# Editing an antibody Fv against a Demequina DUF2218 domain-containing protein

Target, the DUF2218 domain-containing protein from Demequina: MTSTLTGRAATDRAARYAKQLCSHLGRKLDTAFDADTGIGTIVRGGSVATLTCTGTALEIAVTAPTQDDLLALMAVTQNHLERFGEKNELVCVWDDATFLDEYEALRAEMNARRAADRAARDAEQPTEG

Starting Fv, numbered sequentially along each chain: VH: QVQLVQSGAEVKKPGASVKVSCKASGYTITSANIHWVRQAPGQGLEWMGYIYRKNGQTKYHQNFKDRVTMTRDTSISTAYMELSRLRSDDTAVYYCARRSERHGGSNVFAYWGQGTTVTVSS VL: DIVMSQSPSSLSASVGDRVTITCKSSQSLLFKFLGKNYLAWYQQKPGKSPKLLIYWASSLESGVPDRFSGSGSGTDFTLTISSLQPEDFATYYCQQGRYGRTFGQGTKLEIK

This is the structural model for those sequences.
Amino acid sequence: MTSTLTGRAATDRAARYAKQLCSHLGRKLDTAFDADTGIGTIVRGGSVATLTCTGTALEIAVTAPTQDDLLALMAVTQNHLERFGEKNELVCVWDDATFLDEYEALRAEMNARRAADRAARDAEQPTEG
Amino acid sequence: QVQLVQSGAEVKKPGASVKVSCKASGYTITSANIHWVRQAPGQGLEWMGYIYRKNGQTKYHQNFKDRVTMTRDTSISTAYMELSRLRSDDTAVYYCARRSERHGGSNVFAYWGQGTTVTVSS
Amino acid sequence: DIVMSQSPSSLSASVGDRVTITCKSSQSLLFKFLGKNYLAWYQQKPGKSPKLLIYWASSLESGVPDRFSGSGSGTDFTLTISSLQPEDFATYYCQQGRYGRTFGQGTKLEIK
């Protein structure tokens, strides 16, 4: 069963962020960004995030075959985008409340794993005293 | 310390409404979703829904969506669950509950209110 | 809704016994992206709120004795108490957290 969920990040730098996102994620995923149309795509398995640049926002549509795949690509997209736009307080907002509790849990787990991976690397290379 | 403290026991007649409160302390109520779970006498636990921390949107289980309203008053750190058109089979202990960040998004309830007994009798 | 079925519904056992409670879900609880199963176990004593024992199917909650363990993946999960103590007589619930929240019907563990 295929589901689509939409959201946006308010910004006047939509093309910059979309290009950055596709470039960064393109190291592991199939991505493309067309500067002439302002449209980007991020493909992860059977899931696709479509990025559409406007003068006031980066609009995002995620299509996936399962809820798990949908939430995963939403989280990958939002986390990277908000990291890139941290200085400008960029926030990605999704239009559908159906999965908000489950989605927040997923993002919390991803953040916890990133923190744990960082702690493990720090322990492997302890601070020189 | 995170605590969830609920209002006292209620006795209601069929057709009435009940509104149970859940006062949060040790954290800001907008920092976590509040879920409501009930348990009829001698029965298991039944998830009723939640209120979303950021904007107060709600998601209700299908069995309750026509009769339940979940709200909150952030100025007094209190969440509410109101159940209308009460029936005798709504007699239960009603709990509020929330997640803990230490569980890495595992969707579990680490903090529970003490429960509010609602008795619906003719 | 994901249906959670526990077995047995009740169980009589003696102090020192090994006890096994099973939980079966109608859909897989494995989230492949995370490699984790959205399955929890709770203990509830009469008149008290439920107490979290296990999360992520096999992770032991802080302060829970290590005689409790959880195992399983996908649709089939097990809670084991390796040597039953007097304070373990309670009702046990599994809970899925992948799509909403659903609890099993409970397993009442009674003294034999």

All structures here are computed, and each outcome comes from comparing predicted interfaces, not from measurement.

## 1. VH R99A + VL R101K

This mutant comes out far behind the starting design, our first reference, in the prediction. VH Arg99 (CDR-H3) and VL Arg101 (CDR-L3) form salt bridges with target Asp101, while the mutant cannot be docked reliably. Lysine keeps the positive charge and alanine removes it, so lost charge pairing is a plausible cause.

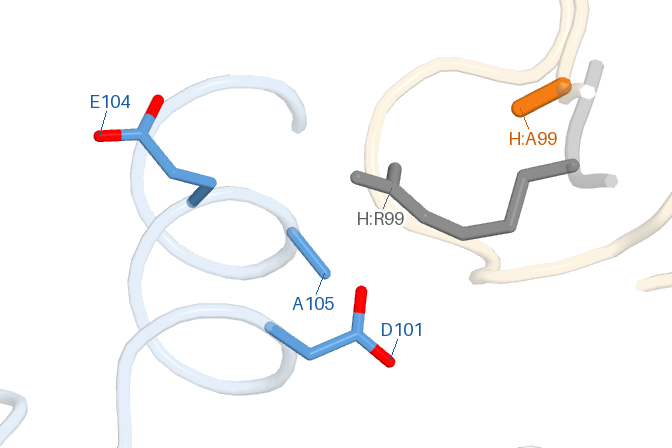
VH R99A near target Asp101, Glu104 and Ala105, with the old side chain gray, the new one orange and target residues blue. Here and below, any dashes link polar atoms that lie close in one sampled model; the text counts only contacts that most of the models share.

## 2. VL R101K

Alone, R101K is expected to enhance affinity, and it joins the reference. Lysine retains the salt bridge to target Asp101. Its smaller charged group may fit better, though the contacts do not show why. This points to VH R99A as the likely liability in mutant 1.

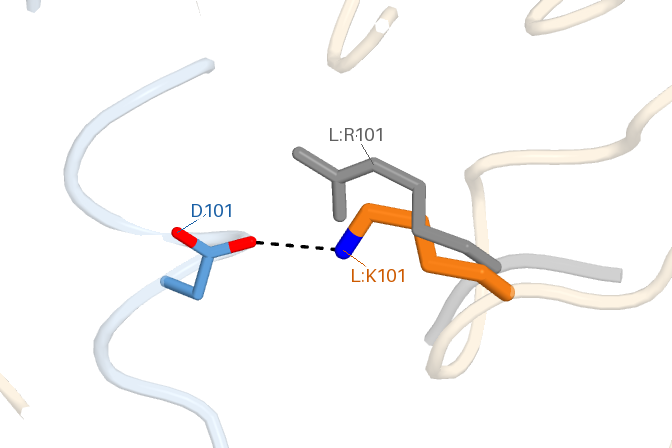
VL R101K beside target Asp101.

## 3. VL F33R

A large drop in affinity is expected from this CDR-L1 edit. VL Phe33 lies against target Arg44, Ala72, Val76, Leu106 and Met110, a mostly hydrophobic patch. Arginine gives up that packing and brings a positive charge close to target Arg44. A backbone hydrogen bond with target Arg113 apparently cannot compensate.

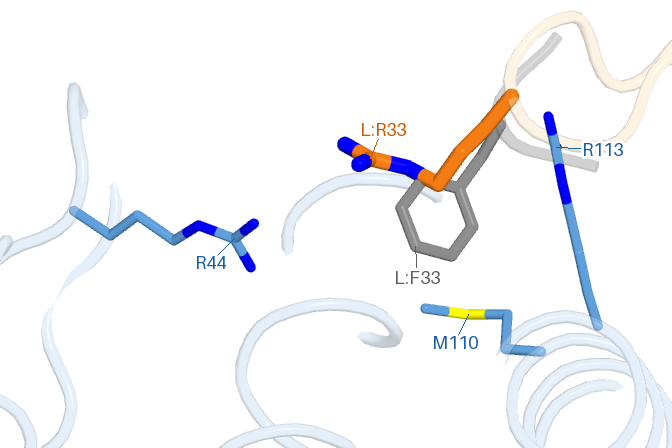
VL F33R with target Arg44, Met110 and Arg113, the old binder superposed on the new pose.

## 4. VH G105L + VL L34N

The prediction puts this pair behind the reference. In CDR-H3, VH Leu105 packs against target Ala108, which glycine only grazes. In CDR-L1, VL Leu34 contacts target Leu106, Glu109 and Arg113, but asparagine keeps only Glu109. Neighboring VL Phe33 also loses target Val76, Leu106 and Met110. A polar replacement may loosen this hydrophobic loop, although neither edit is isolated.

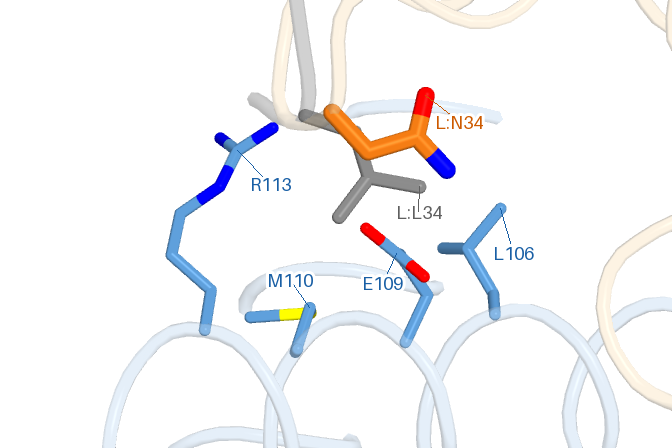
VL L34N with target Leu106, Glu109, Met110 and Arg113.

## 5. VH N33Y + VL L34K

Together these edits are expected to reduce affinity sharply. In the reference, VH Asn33 (CDR-H1) hydrogen-bonds to target Asp101, and VL Leu34 rests on the helix carrying target Arg113. The mutant has no trustworthy placement. Tyrosine may crowd the aspartate, and lysine may repel the arginine.

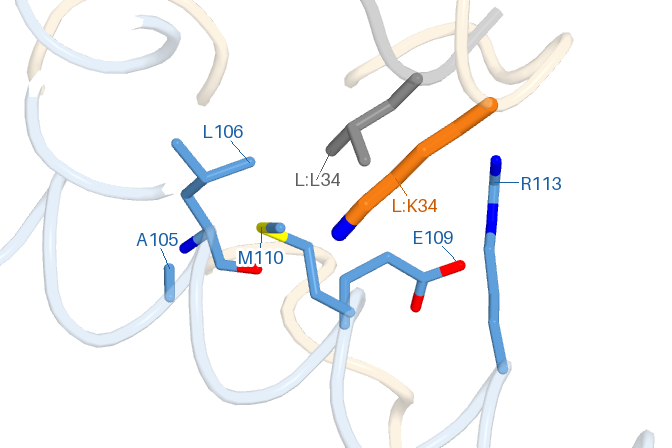
VL L34K, overlaid on the reference pose, with target Leu106, Glu109, Met110 and Arg113.

## 6. VH Y52N + VL K101R

This combination falls far behind in the prediction. VH Tyr52 (CDR-H2) packs against target Leu100 and Glu104 and hydrogen-bonds to the latter, whereas the mutant's orientation is uncertain. Asparagine is probably too small to replace the ring, and the VL edit undoes an earlier gain.

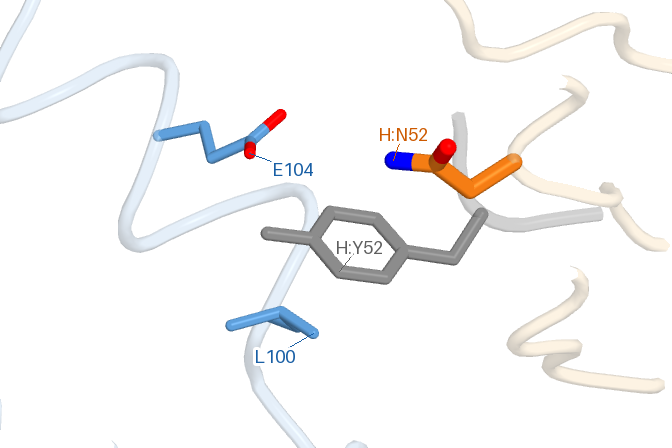
VH Y52N, overlaid on the reference pose, with target Leu100 and Glu104.

## 7. VH R99G + VL F31Y

Expected affinity is greatly reduced. The reference has VH Arg99 paired with target Asp101, and VL Phe31 (CDR-L1) against target Asp68 and Leu106. No dependable complex emerges for the mutant. As in mutant 1, removing the arginine is suspect, but the added tyrosine hydroxyl could also contribute.

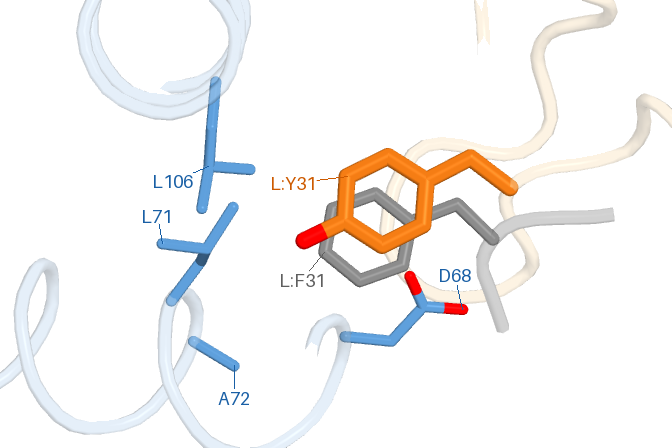
VL F31Y with target Asp68, Leu71, Ala72 and Leu106.

## 8. VH G104N + VL F31N

This mutant comes out behind in the prediction. VH Asn104 (CDR-H3), like glycine, only skims the target. VL Asn31 barely reaches target Asp68 and Leu106, and VL Phe33 loses target Arg44 and Val76. New contacts appear in CDR-H2, but VH Lys54 approaches the like charge of target Arg107. The VL Phe31 ring may help seat its loop.

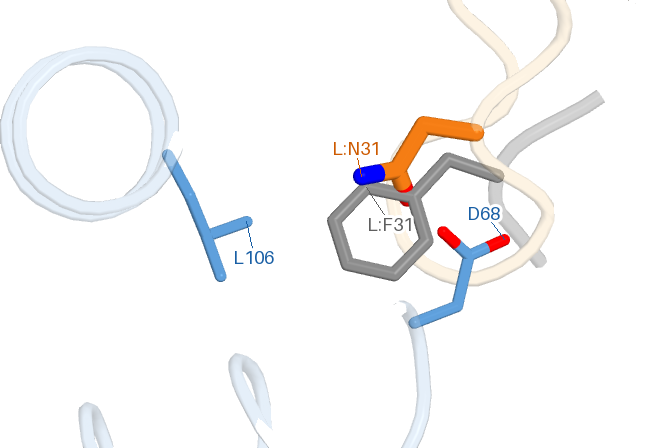
VL F31N with target Asp68 and Leu106.

## 9. VH R53N + VH Q57W

These CDR-H2 edits finish about level in the prediction and are not kept. VH Asn53 loses the arginine's salt bridge to target Glu104, while VH Trp57 packs against target Ala97, which glutamine only brushes. The loss and gain may cancel.

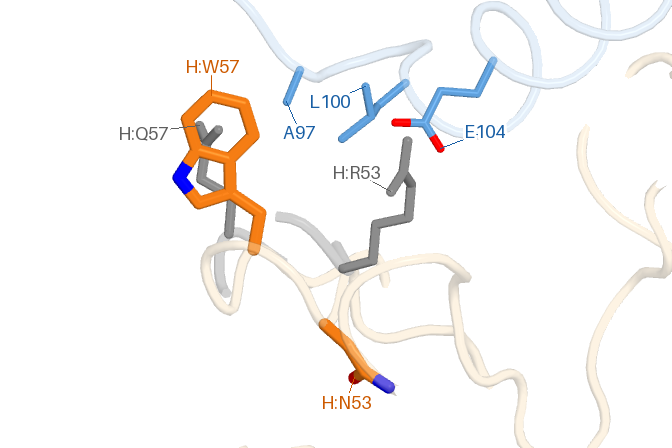
VH R53N + VH Q57W with target Ala97, Leu100 and Glu104.

## 10. VL F33N + VL G100V

Reduced affinity is expected for this pair. VL Asn33 makes only glancing contact with the patch that phenylalanine covers. In CDR-L3, VL Val100 loses glycine's backbone hydrogen bond to target Glu102. New polar links, including a salt bridge from VL Lys101 to that glutamate, seem insufficient to repay these losses.

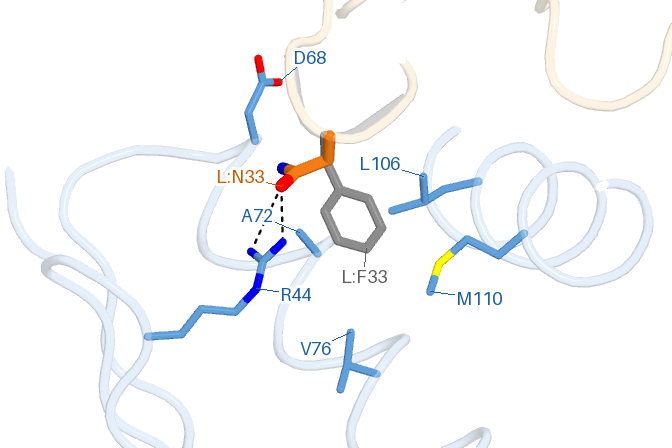
VL F33N with target Arg44, Asp68, Ala72, Val76, Leu106 and Met110.

## 11. VL G35A

Predicted affinity is essentially unchanged, and the reference stands. Neither glycine nor alanine at this CDR-L1 position holds a contact with the target, so the added methyl probably has little to act on.

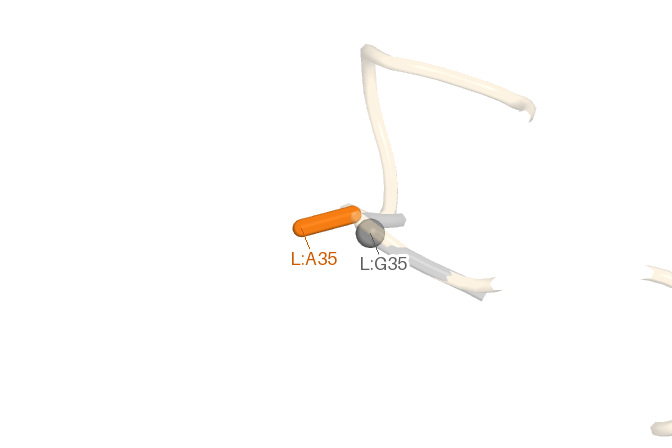
VL G35A, with no target residue near enough to draw.

## 12. VH G105M

G105M lands far behind the reference in the prediction. Methionine only brushes target Ala105 and Leu106, and VL Phe33 loses target Val76, although several VH residues gain packing. A large hydrophobic group here may disturb the neighboring loops, as leucine may in mutant 4. The contacts do not explain the size of the drop.

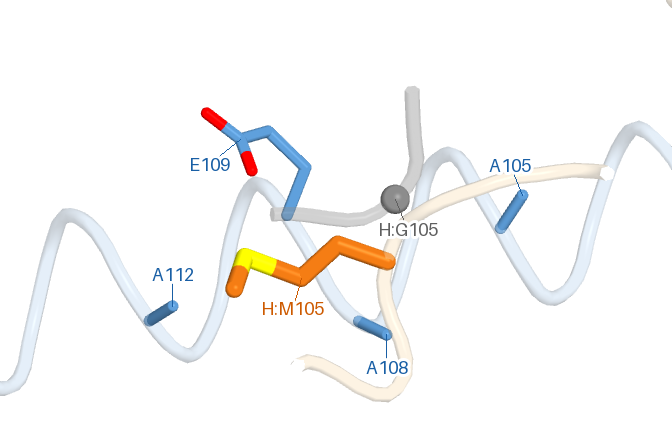
VH G105M with target Ala105, Ala108, Glu109 and Ala112.

## 13. VH G105K + VL K36E

The prediction shows a near tie, so neither edit is carried forward. In CDR-L1, VL Glu36 turns a like-charge approach to target Arg113 into a salt bridge. VH Lys105 makes no lasting contact, while its neighbors gain hydrogen bonds to target Ala105 and Glu109. Better charge pairing may offset a cost of replacing glycine.

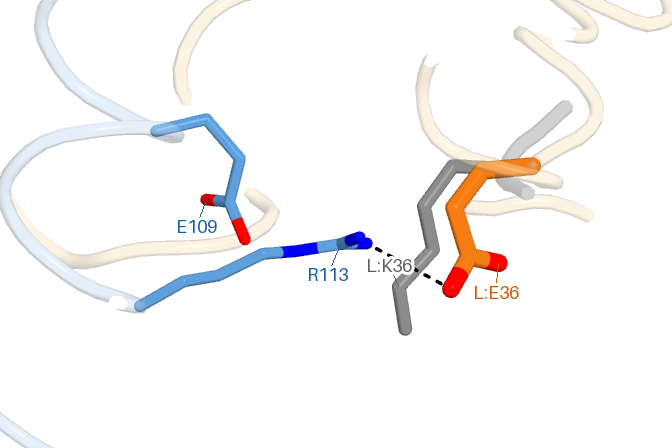
VL K36E with target Glu109 and Arg113.

## 14. VH Y52F + VL K101Y

These edits are expected to reduce affinity greatly. They remove the VH Tyr52 hydroxyl, the likely hydrogen-bond donor to target Glu104, and the VL Lys101 charge that pairs with target Asp101. The mutant's placement is too uncertain to interpret, and either loss could matter.

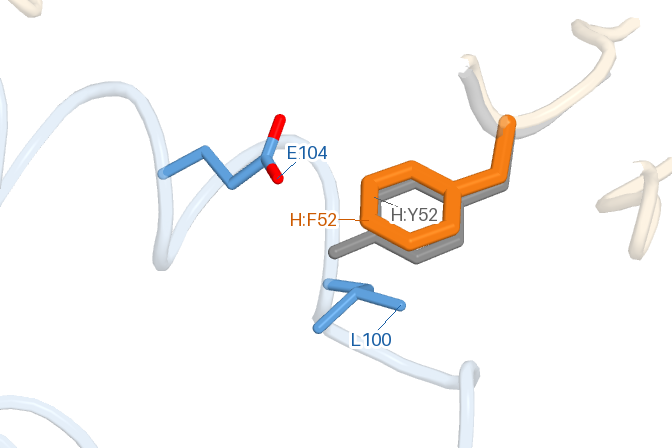
VH Y52F, overlaid on the reference pose, with target Leu100 and Glu104.

## 15. VL G97N + VL Y99R

This CDR-L3 pair comes out ahead in the prediction and becomes the reference. Local contacts hardly change: VL Asn97 grazes target Glu102 as glycine does, and VL Arg99 takes over the packing against target Gln67. Elsewhere, VH Asn107 gains a hydrogen bond to target Asp101, and the VH Gly105 backbone gains one to target Glu109. Added positive charge may suit this acidic surface, or CDR-H3 may settle better.

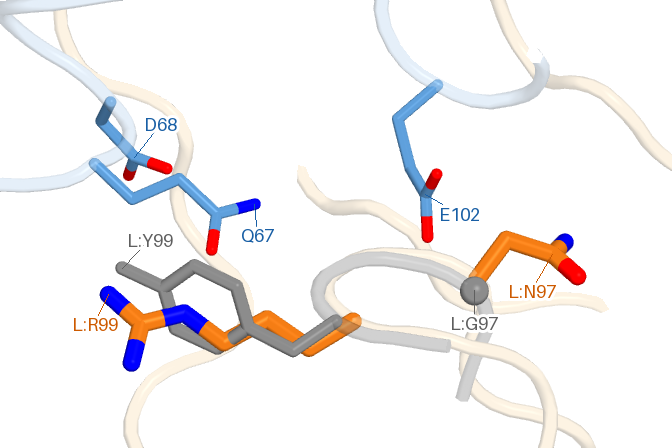
VL G97N + VL Y99R with target Gln67, Asp68 and Glu102.

## 16. VH G104A + VL G35D

Enhanced affinity is expected, and both edits enter the reference. VH Ala104 lightly touches target Ala105 and Ala108 instead of Glu109, VL Asp35 has no stable target contact, and the VH Gly105 hydrogen bond disappears. These contacts do not account for the gain.

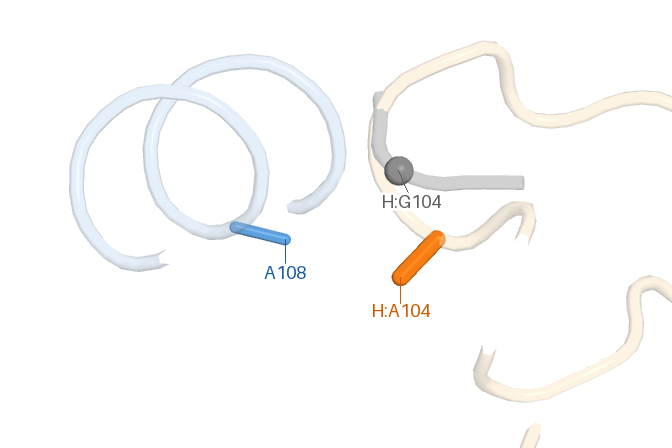
VH G104A with target Ala108, the old binder superposed on the new pose.

## 17. VL R99S + VL K101R

This mutant is roughly even with the reference in the prediction and is set aside. VL Ser99 gives up the packing against target Gln67, VL Arg101 keeps the salt bridge to target Asp101, and VH Gln57 gains packing against target Leu100. Lysine's earlier advantage may depend on context or be masked by the accompanying edit.

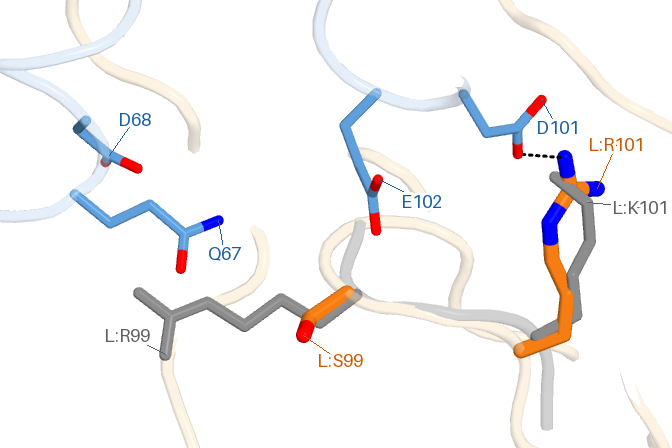
VL R99S + VL K101R with target Gln67, Asp68, Asp101 and Glu102.

## Final design

Mutant 16 is the best overall and comes out far ahead of the start in the prediction. It carries VH G104A and VL G35D + G97N + Y99R + R101K.

Final sequence: VH: QVQLVQSGAEVKKPGASVKVSCKASGYTITSANIHWVRQAPGQGLEWMGYIYRKNGQTKYHQNFKDRVTMTRDTSISTAYMELSRLRSDDTAVYYCARRSERHAGSNVFAYWGQGTTVTVSS VL: DIVMSQSPSSLSASVGDRVTITCKSSQSLLFKFLDKNYLAWYQQKPGKSPKLLIYWASSLESGVPDRFSGSGSGTDFTLTISSLQPEDFATYYCQQNRRGKTFGQGTKLEIK

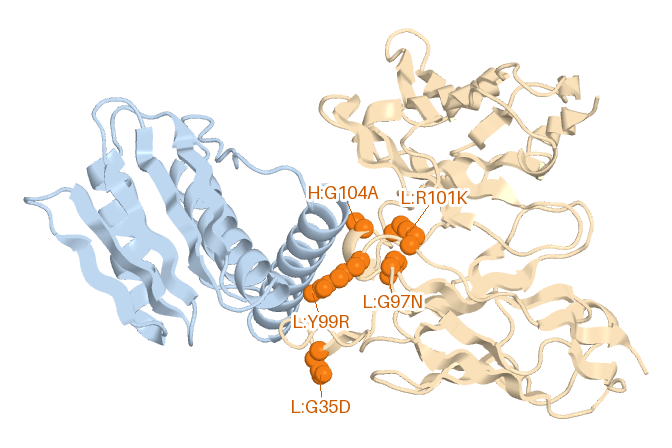
The final complex, with the target pale blue, the binder pale orange and side chains that differ from the start as orange spheres.

## What the target wants

The predictions favor positive charges and hydrogen-bond donors facing the target's acidic residues. Target Asp101 is met by VL Lys101 and by VH Asn33, Tyr50 and Asn107. Target Glu104 is met by VH Tyr52, Arg53 and Lys54, and target Asp68 by VL Arg98. VH Arg99 also looks worth keeping, although its salt bridge is not seen in the final model.

They also favor hydrophobic CDR-L1 side chains around target Leu106: VL Phe31, Leu34 and especially Phe33, which reaches target Ala72, Val76 and Met110.

They disfavor arginine at VL 33 and methionine at VH 105. Paired edits suggest also avoiding polar replacements at VL 31, 33 and 34, leucine at VH 105, an uncharged residue at VL 101, and the loss of VH Asn33 or Tyr52.